Target, thymidylate kinase from Colwellia psychrerythraea: MSTGKFIVIEGMEGAGKSSAIAVIESTLNKHGIEYINTREPGGTPLAESLRDMVKSVDHQEKLTVETELLLMYASRSQLLANKILPALAAGKWVIGDRHDLSSRAYQGGGRGFDETIMNTISDITLKGFRPDITLYLDIDPHIGLSRAKARGDLDRIELEKMEFFIRVHNKYRELAEQDDSIITVDAAQAMLKVHQDVEKAVIGFITNTDKG

Starting minibinder, 70 residues: QDPNLSEEELNDLFWKVWQLAEEKAEASGEGDAGDSRYGQMALDFMAYALENKDKYDKQEFIDMFERLLQ

Computed backbone of the complex, before any changes:
Amino acid sequence: MSTGKFIVIEGMEGAGKSSAIAVIESTLNKHGIEYINTREPGGTPLAESLRDMVKSVDHQEKLTVETELLLMYASRSQLLANKILPALAAGKWVIGDRHDLSSRAYQGGGRGFDETIMNTISDITLKGFRPDITLYLDIDPHIGLSRAKARGDLDRIELEKMEFFIRVHNKYRELAEQDDSIITVDAAQAMLKVHQDVEKAVIGFITNTDKG
Amino acid sequence: QDPNLSEEELNDLFWKVWQLAEEKAEASGEGDAGDSRYGQMALDFMAYALENKDKYDKQEFIDMFERLLQ
Repeated sequence: MSTGKFIVIEGMEGAGKSSAIAVIESTLNKHGIEYINTREPGGTPLAESLRDMVKSVDHQEKLTVETELLLMYASRSQLLANKILPALAAGKWVIGDRHDLSSRAYQGGGRGFDETIMNTISDITLKGFRPDITLYLDIDPHIGLSRAKARGDLDRIELEKMEFFIRVHNKYRELAEQDDSIITVDAAQAMLKVHQDVEKAVIGFITNTDKG
Repeated sequence: QDPNLSEEELNDLFWKVWQLAEEKAEASGEGDAGDSRYGQMALDFMAYALENKDKYDKQEFIDMFERLLQ
């Protein structure tokens, strides 16, 4: 039995990641491929505790951007060693809802951590491990934010947040252009078309893997 | 009513169907729709809706999906 494959879904809020994951699952099921799902941060007992620390709004002190970065990578380290790698070794595929590319985009692009720092912490954590394929759901941050905020009114703070999301978007695109294993899907399309493109990319990956 | 749904109407239908699936998955404790049987039901239903877009309007499809979730 060969090792499994690691498929990652990436994209900003409002890009449609949850429904794309369901399409990937349907495609793997139709091809008889056994898989597990993961999410980041989280996915193991310790990684879920680290997720809670990162996501809590109840801190009596500000969470520094350095603490955010370190907690994300600590969680990723636990998930990789204790869930992803064992599953792949057992021949199961893994569908990852975000991975290292998210940190490169959000902490690197969005928070402004320089590339040397990001490369160093990624290398220590991943030790050269990379996804076999990443599907990047590309969406204009104005469209994505609009979908995410449909329930609320915008205020002046939203303009500052837009600049952050613009930096995140620019970094995602930059990184996708540099890495042939990242397949960009235009998420501004109607979702049925997005799903067709996602399915096509996954079938293409499956077919290529079978050949060799 | 126009029984031949446009691409925009089909996209609007998708988001409503997905919203309903998400709500049901949460209410049932099955996680989010992407990891639940309700997400797969939504995808199957949208395949059915695409094949039958000339037979029902958007609200009729929504009503059908709500009944499927019961």

The site spanned two target helices and an adjoining loop and strand. On binder helix 1, E7 and N11 rested against target loop residue A190, and N11 hydrogen-bonded to the backbone of target M191. Binder F14 contacted target S19, M191 and H195, while binder W15 leaned on M191. Binder W18 covered target S18, S19 and A22, hydrogen-bonding to S18.

On binder helix 2, D35 hydrogen-bonded to target N37 and lay near the like charge of target E25. Binder Q40 bonded to the backbone of target A22, binder L43 met target A22 and V23, and binder M46 met target L192.

All structures and binding effects described here were predicted computationally, not measured.

## Candidate 1: N11V

Predicted affinity for the N11V variant fell sharply from that of the starting design, the current lead. Valine has no polar group to replace the asparagine's hydrogen bond to the target M191 backbone. That loss was a plausible cause, though the variant could not be placed reliably on the target.

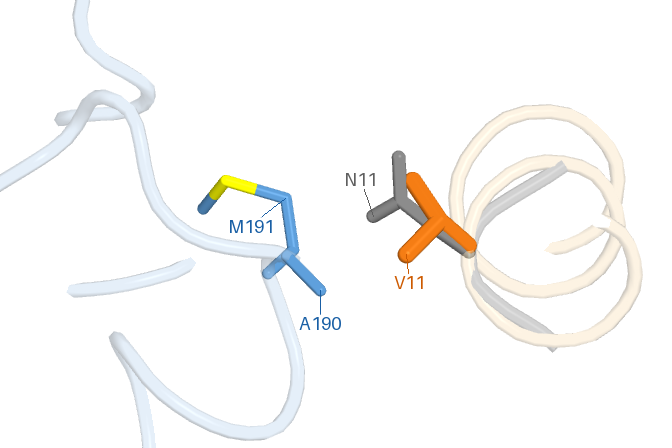
N11V overlaid on the lead's pose near target A190 and M191, with the old side chain gray, the new one orange and target residues blue. Each close-up shows one of several predicted models, with close polar atoms joined by dashes; a bond that most other predictions lack is treated as absent in the text.

## Candidate 2: E7R+N11S

Binding was modelled for E7R+N11S, which hurt it badly. Arginine reversed the charge beside target A190, and serine may have been too short to reach the target M191 backbone. No dependable complex emerged, and this pair alone could not show which substitution cost more.

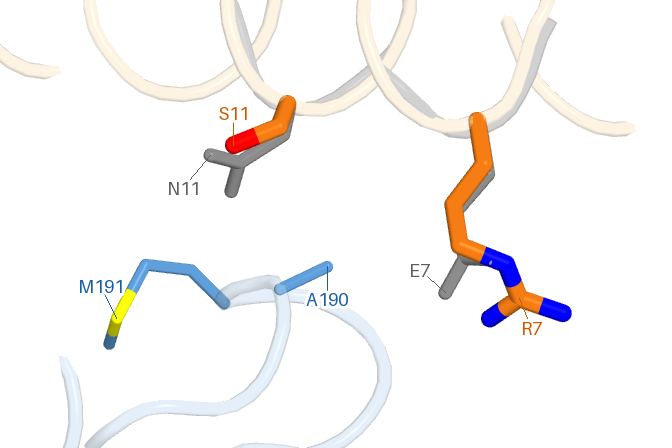
E7R+N11S superimposed on the lead's pose, with target A190 and M191.

## Candidate 3: N11S+Q40M

For the binder carrying N11S+Q40M, predicted association was strongly disfavored relative to the current lead. Both original amides had hydrogen-bonded to target backbone, N11 at M191 and Q40 at A22. Shortening one and making the other nonpolar may have loosened both binder helices, although the new geometry was uncertain.

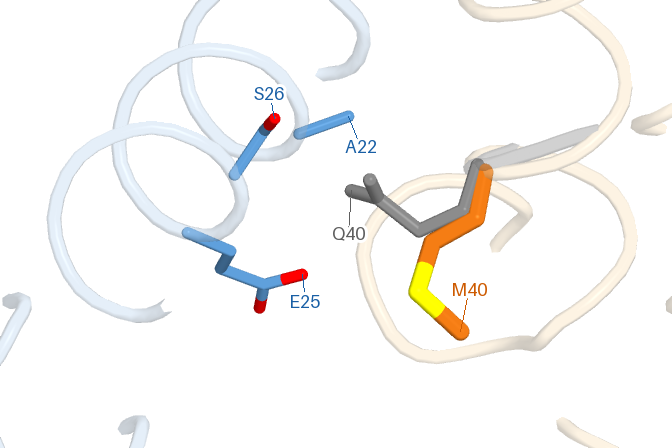
Q40M laid onto the lead's pose beside target A22, E25 and S26.

## Candidate 4: L43M

Predicted affinity for the L43M variant stayed about the same. Methionine kept the contact with target A22 and traded target V23 for H195. Nearby, binder F14 left target S19 and H195 for L192, binder M46 reached target M191, and binder Q40 lost its backbone hydrogen bond. These changes apparently balanced out, and leucine was retained.

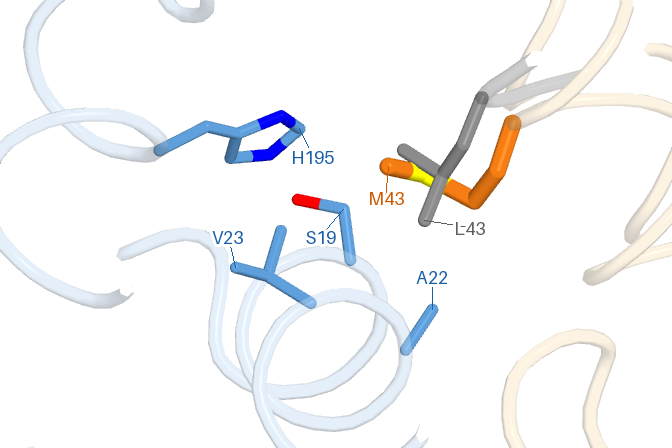
L43M among target S19, A22, V23 and H195.

## Candidate 5: N11M

Modelled binding suffered heavily with N11M. Methionine is flexible and might have lain against target A190, but it is a poor replacement for an amide bonding to the target M191 backbone. Its actual contacts were unresolved.

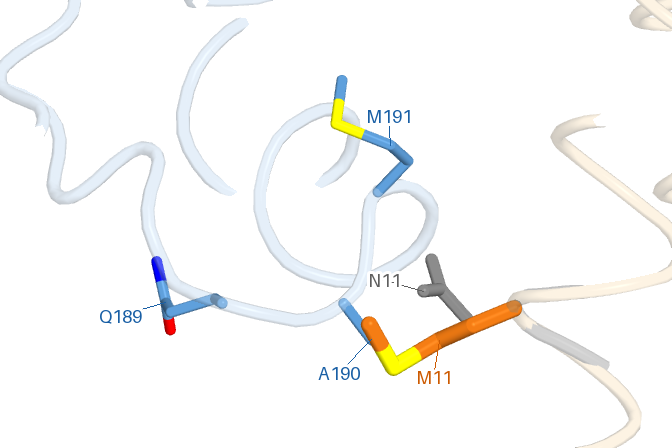
N11M overlaid on the lead's pose near target Q189, A190 and M191.

## Candidate 6: Q40S

With Q40S, computed association was disfavored relative to the current lead. Serine is polar but much shorter than glutamine, so it probably could not span the gap from binder helix 2 to the target A22 backbone. There was no trustworthy structure to confirm this.

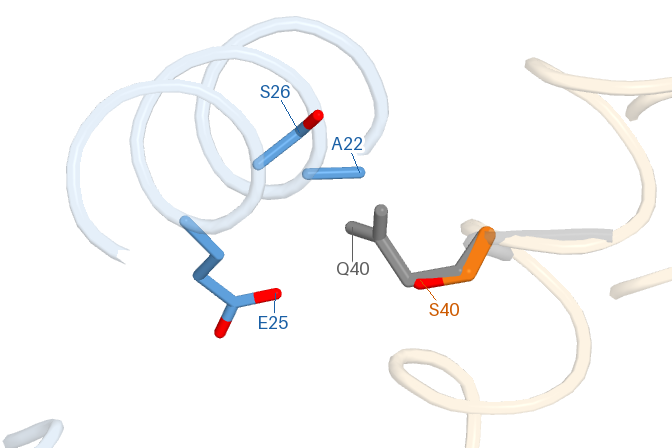
Q40S beside target A22, E25 and S26.

## Candidate 7: E7R

Predicted affinity for the E7R variant dropped steeply. The glutamate had rested on target A190, where a longer, positive side chain may have been a mismatch in size or charge; the variant's placement was unclear. E7R was therefore damaging even without the N11S of candidate 2.

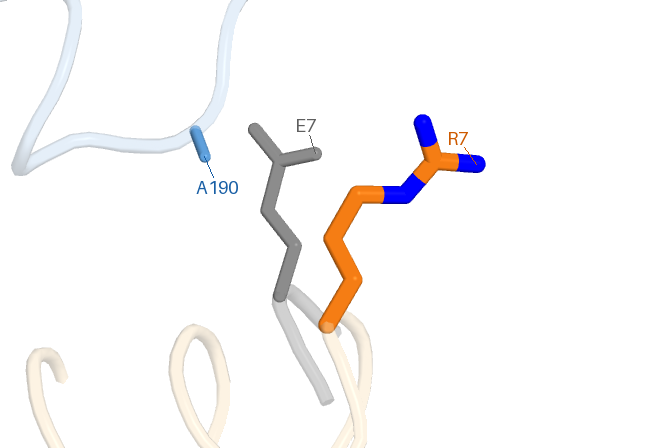
E7R superimposed on the lead's pose next to target A190.

## Candidate 8: W18Y+L43D

Binding was computed for W18Y+L43D, which weakened it greatly. Tyrosine offered a smaller ring to cover target S18, S19 and A22, while aspartate brought a charge to the position facing nonpolar target A22 and V23. Either could have been costly, and no reliable arrangement was obtained.

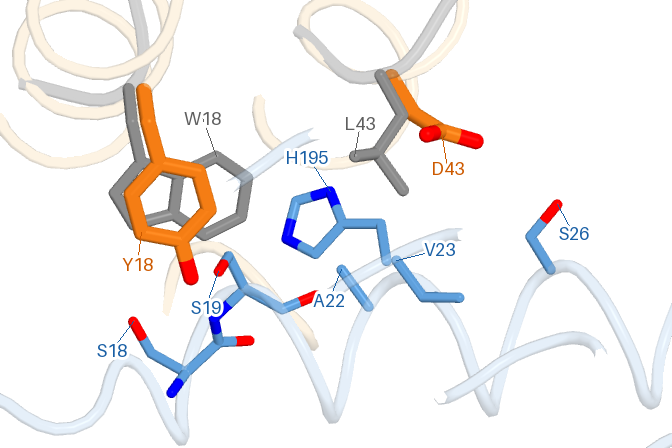
W18Y+L43D laid onto the lead's pose, with target S18, S19, A22, V23, S26 and H195.

## Candidate 9: N11H

For the N11H binder, predicted association was far less favorable than for the current lead. Histidine can form hydrogen bonds, but its ring may not have fitted where asparagine met target A190 and M191. Although the complex was poorly defined, the result suggested that polarity alone was insufficient here.

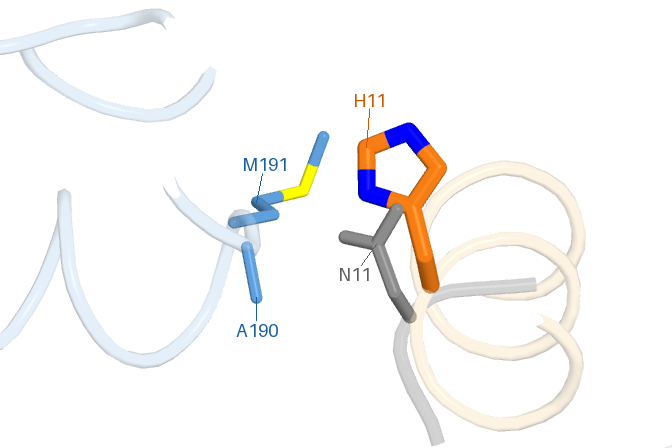
N11H near target A190 and M191.

## Candidate 10: Q19D

Predicted affinity for the Q19D variant went up, and it became the current lead. Neither glutamine nor aspartate at this position in binder helix 1 made a lasting contact with the target, so the contacts did not explain the gain.

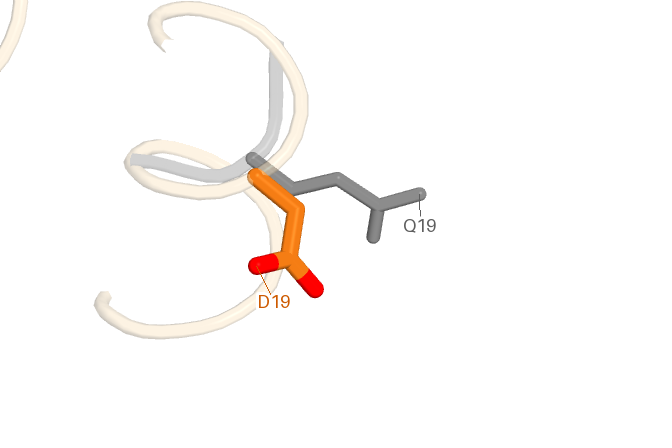
Q19D, with no target residue close enough to draw.

## Candidate 11: D35T

Binding was modelled for D35T, which helped it greatly. Threonine lay against target N37, as aspartate had in the lead. Removing a negative charge may have eased repulsion from target E25, which had been close to D35 in the starting design. Target S18 also changed hydrogen-bond partners, from binder W18 to binder D32 and the G34 backbone. The current lead now carried Q19D+D35T.

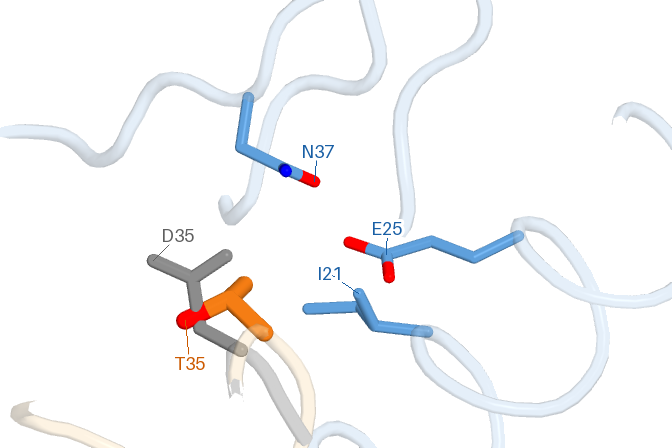
D35T with target I21, E25 and N37.

## Candidate 12: E7N+A33M

With E7N+A33M, computed association was heavily disfavored relative to the current lead. In that lead, binder E7 touched target A190 and formed a salt bridge with target K193, while binder A33 only grazed target S18. Neither replacement held a stable contact.

Target S18 returned from binder D32 and G34 to W18, binder T35 left target N37, and binder S36 bonded to target E25. Losing the salt bridge would fit the E7R result too, but a cost from A33M could not be excluded.

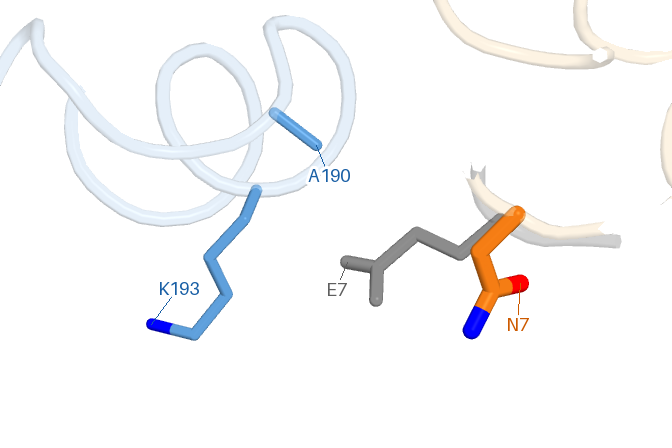
E7N near target A190 and K193.

## Candidate 13: G34Q

Predicted affinity for the G34Q variant went down. Glutamine added packing against target S18 and I21, but the hydrogen bonds to S18 from the binder's position 34 backbone and D32 disappeared, while that from binder W18 returned. Glycine's small size may have allowed a close backbone approach that the new packing could not repay.

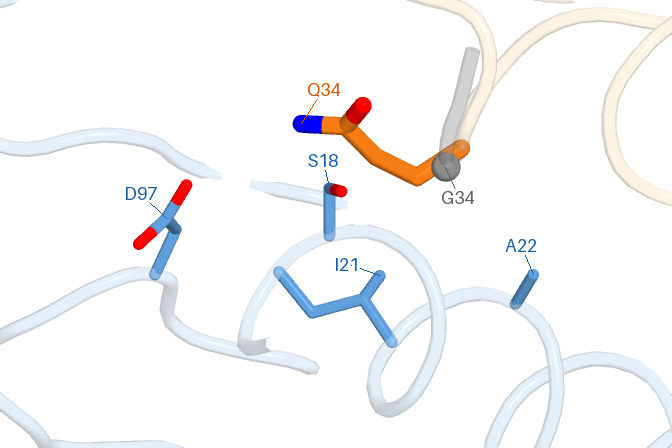
G34Q among target S18, I21, A22 and D97.

## Candidate 14: F14W+W18Y

Modelled binding was severely impaired by F14W+W18Y. The pair enlarged the ring facing target S19, M191 and H195 and shrank the one over target S18, S19 and A22. Crowding or lost coverage could have been responsible, but the binder's position was uncertain and neither substitution was tested alone.

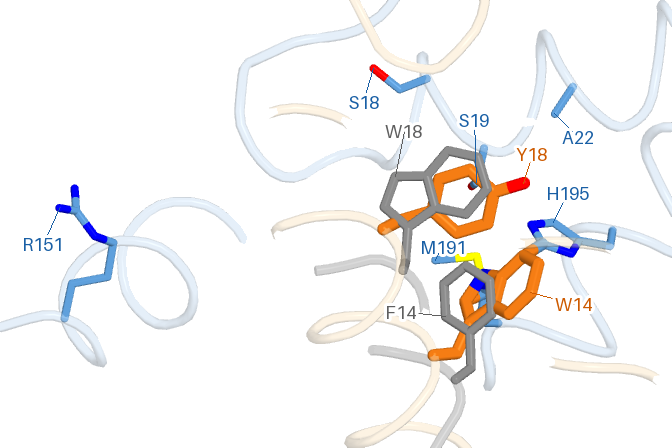
F14W+W18Y with target S18, S19, A22, R151, M191 and H195.

## Candidate 15: D32I+G39L

For the binder carrying D32I+G39L, predicted association was less favorable than for the current lead. Isoleucine gave up the aspartate's hydrogen bond to target S18, and leucine, like glycine before it, only brushed target A22.

The binder shifted: its F14 moved from target S19 and H195 to L192, its G34 lost the bond to S18, and its W18 bonded to S18 and reached target M191. Neither added hydrophobic side chain seemed to find much surface to bury.

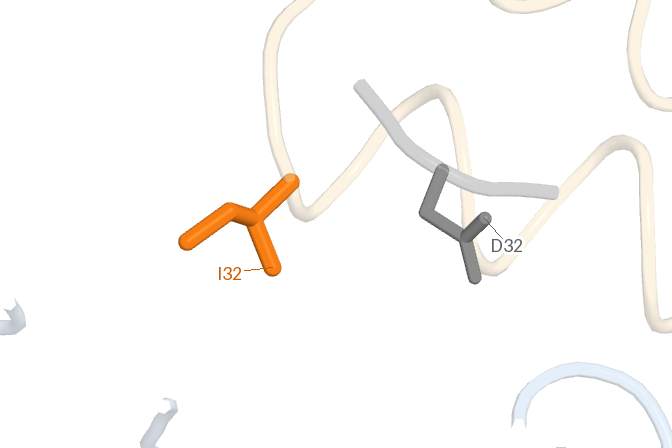
D32I, with the previous binder laid onto the new pose and no target residue near enough to draw.

## Candidate 16: N11D+W15Y

Predicted affinity for the N11D+W15Y variant was essentially unchanged, and the current lead was kept. Aspartate preserved both the contact with target A190 and the hydrogen bond to the M191 backbone, probably because it shares asparagine's shape and offers an acceptor oxygen at the same reach. Tyrosine stayed against target M191 and added a hydrogen bond to target R147. Offsetting effects remained possible.

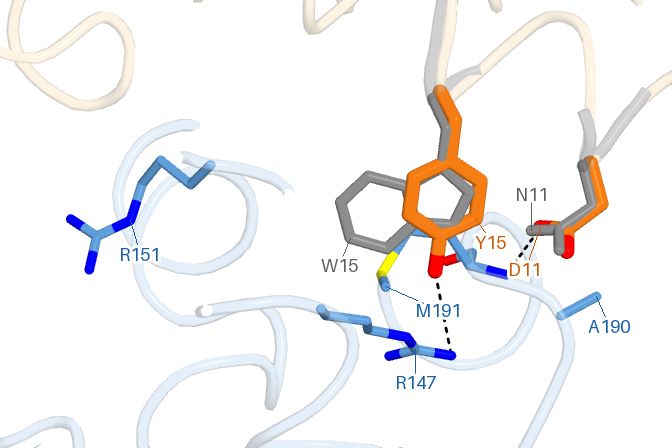
N11D+W15Y beside target R147, R151, A190 and M191.

## Candidate 17: F14A+T35K

Binding was computed for F14A+T35K, which improved it, and both substitutions were carried forward. Of the phenylalanine's target contacts, alanine kept only M191. Lysine lost the threonine's contact with target N37 and sat near the like charge of target R39.

Neither change looked favorable locally, but the binder shifted. Its W18 gained contact with target M191 and a hydrogen bond to target S18, and its S36 bonded to target E25. Binder D32 and G34 released S18, and binder Q40 released the target A22 backbone. The new seating may have produced the gain, which could not be assigned to either substitution alone.

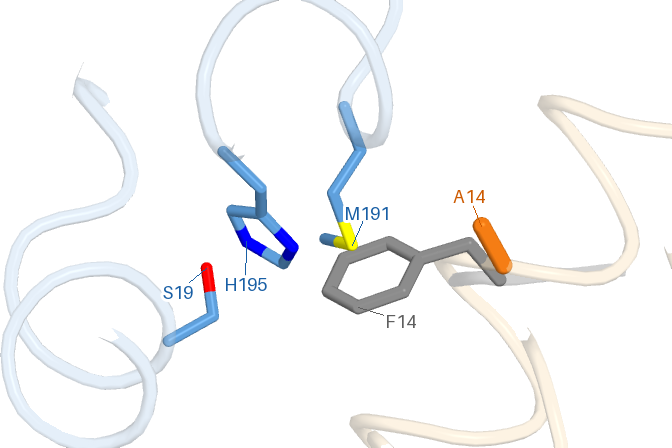
F14A near target S19, M191 and H195.

## Final design

The best design overall carried F14A+Q19D+D35K relative to the start: QDPNLSEEELNDLAWKVWDLAEEKAEASGEGDAGKSRYGQMALDFMAYALENKDKYDKQEFIDMFERLLQ

Its predicted binding was far better than the starting design's, and its interface was modelled with confidence.

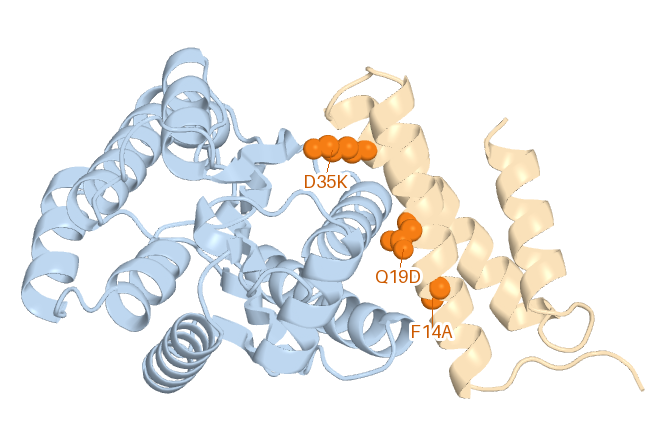
The final complex, with the target pale blue, the binder pale orange and the side chains of F14A, Q19D and D35K as orange spheres.

## What the predictions favored

On binder helix 1, the predictions favored a short hydrogen-bond acceptor at position 11 for the target M191 backbone. Asparagine served, as did aspartate alongside W15Y, whereas valine, methionine and histidine fared badly. Glutamate was preferred at binder position 7, near target K193. Aromatic residues at binder positions 15 and 18 covered target M191 and the surface from S18 to A22. Both pairs containing W18Y did poorly, while position 14 could shrink to alanine, at least together with T35K.

On binder helix 2, they favored leucine or methionine at position 43 against target A22, glutamine over serine at 40, glycine over glutamine at 34, and a non-acidic residue at 35. In the final model, binder L10 and M46 rested on target L192, binder Q40 bonded to target S26, and binder E22 bonded to target S18 and formed a salt bridge with target R151. Positions 10, 22 and 46 were never varied. Aspartate at binder position 19 was favored without a steady contact.

The predictions argued most clearly against a nonpolar or bulky residue at binder position 11, arginine at 7, and aspartate at 35 near target E25.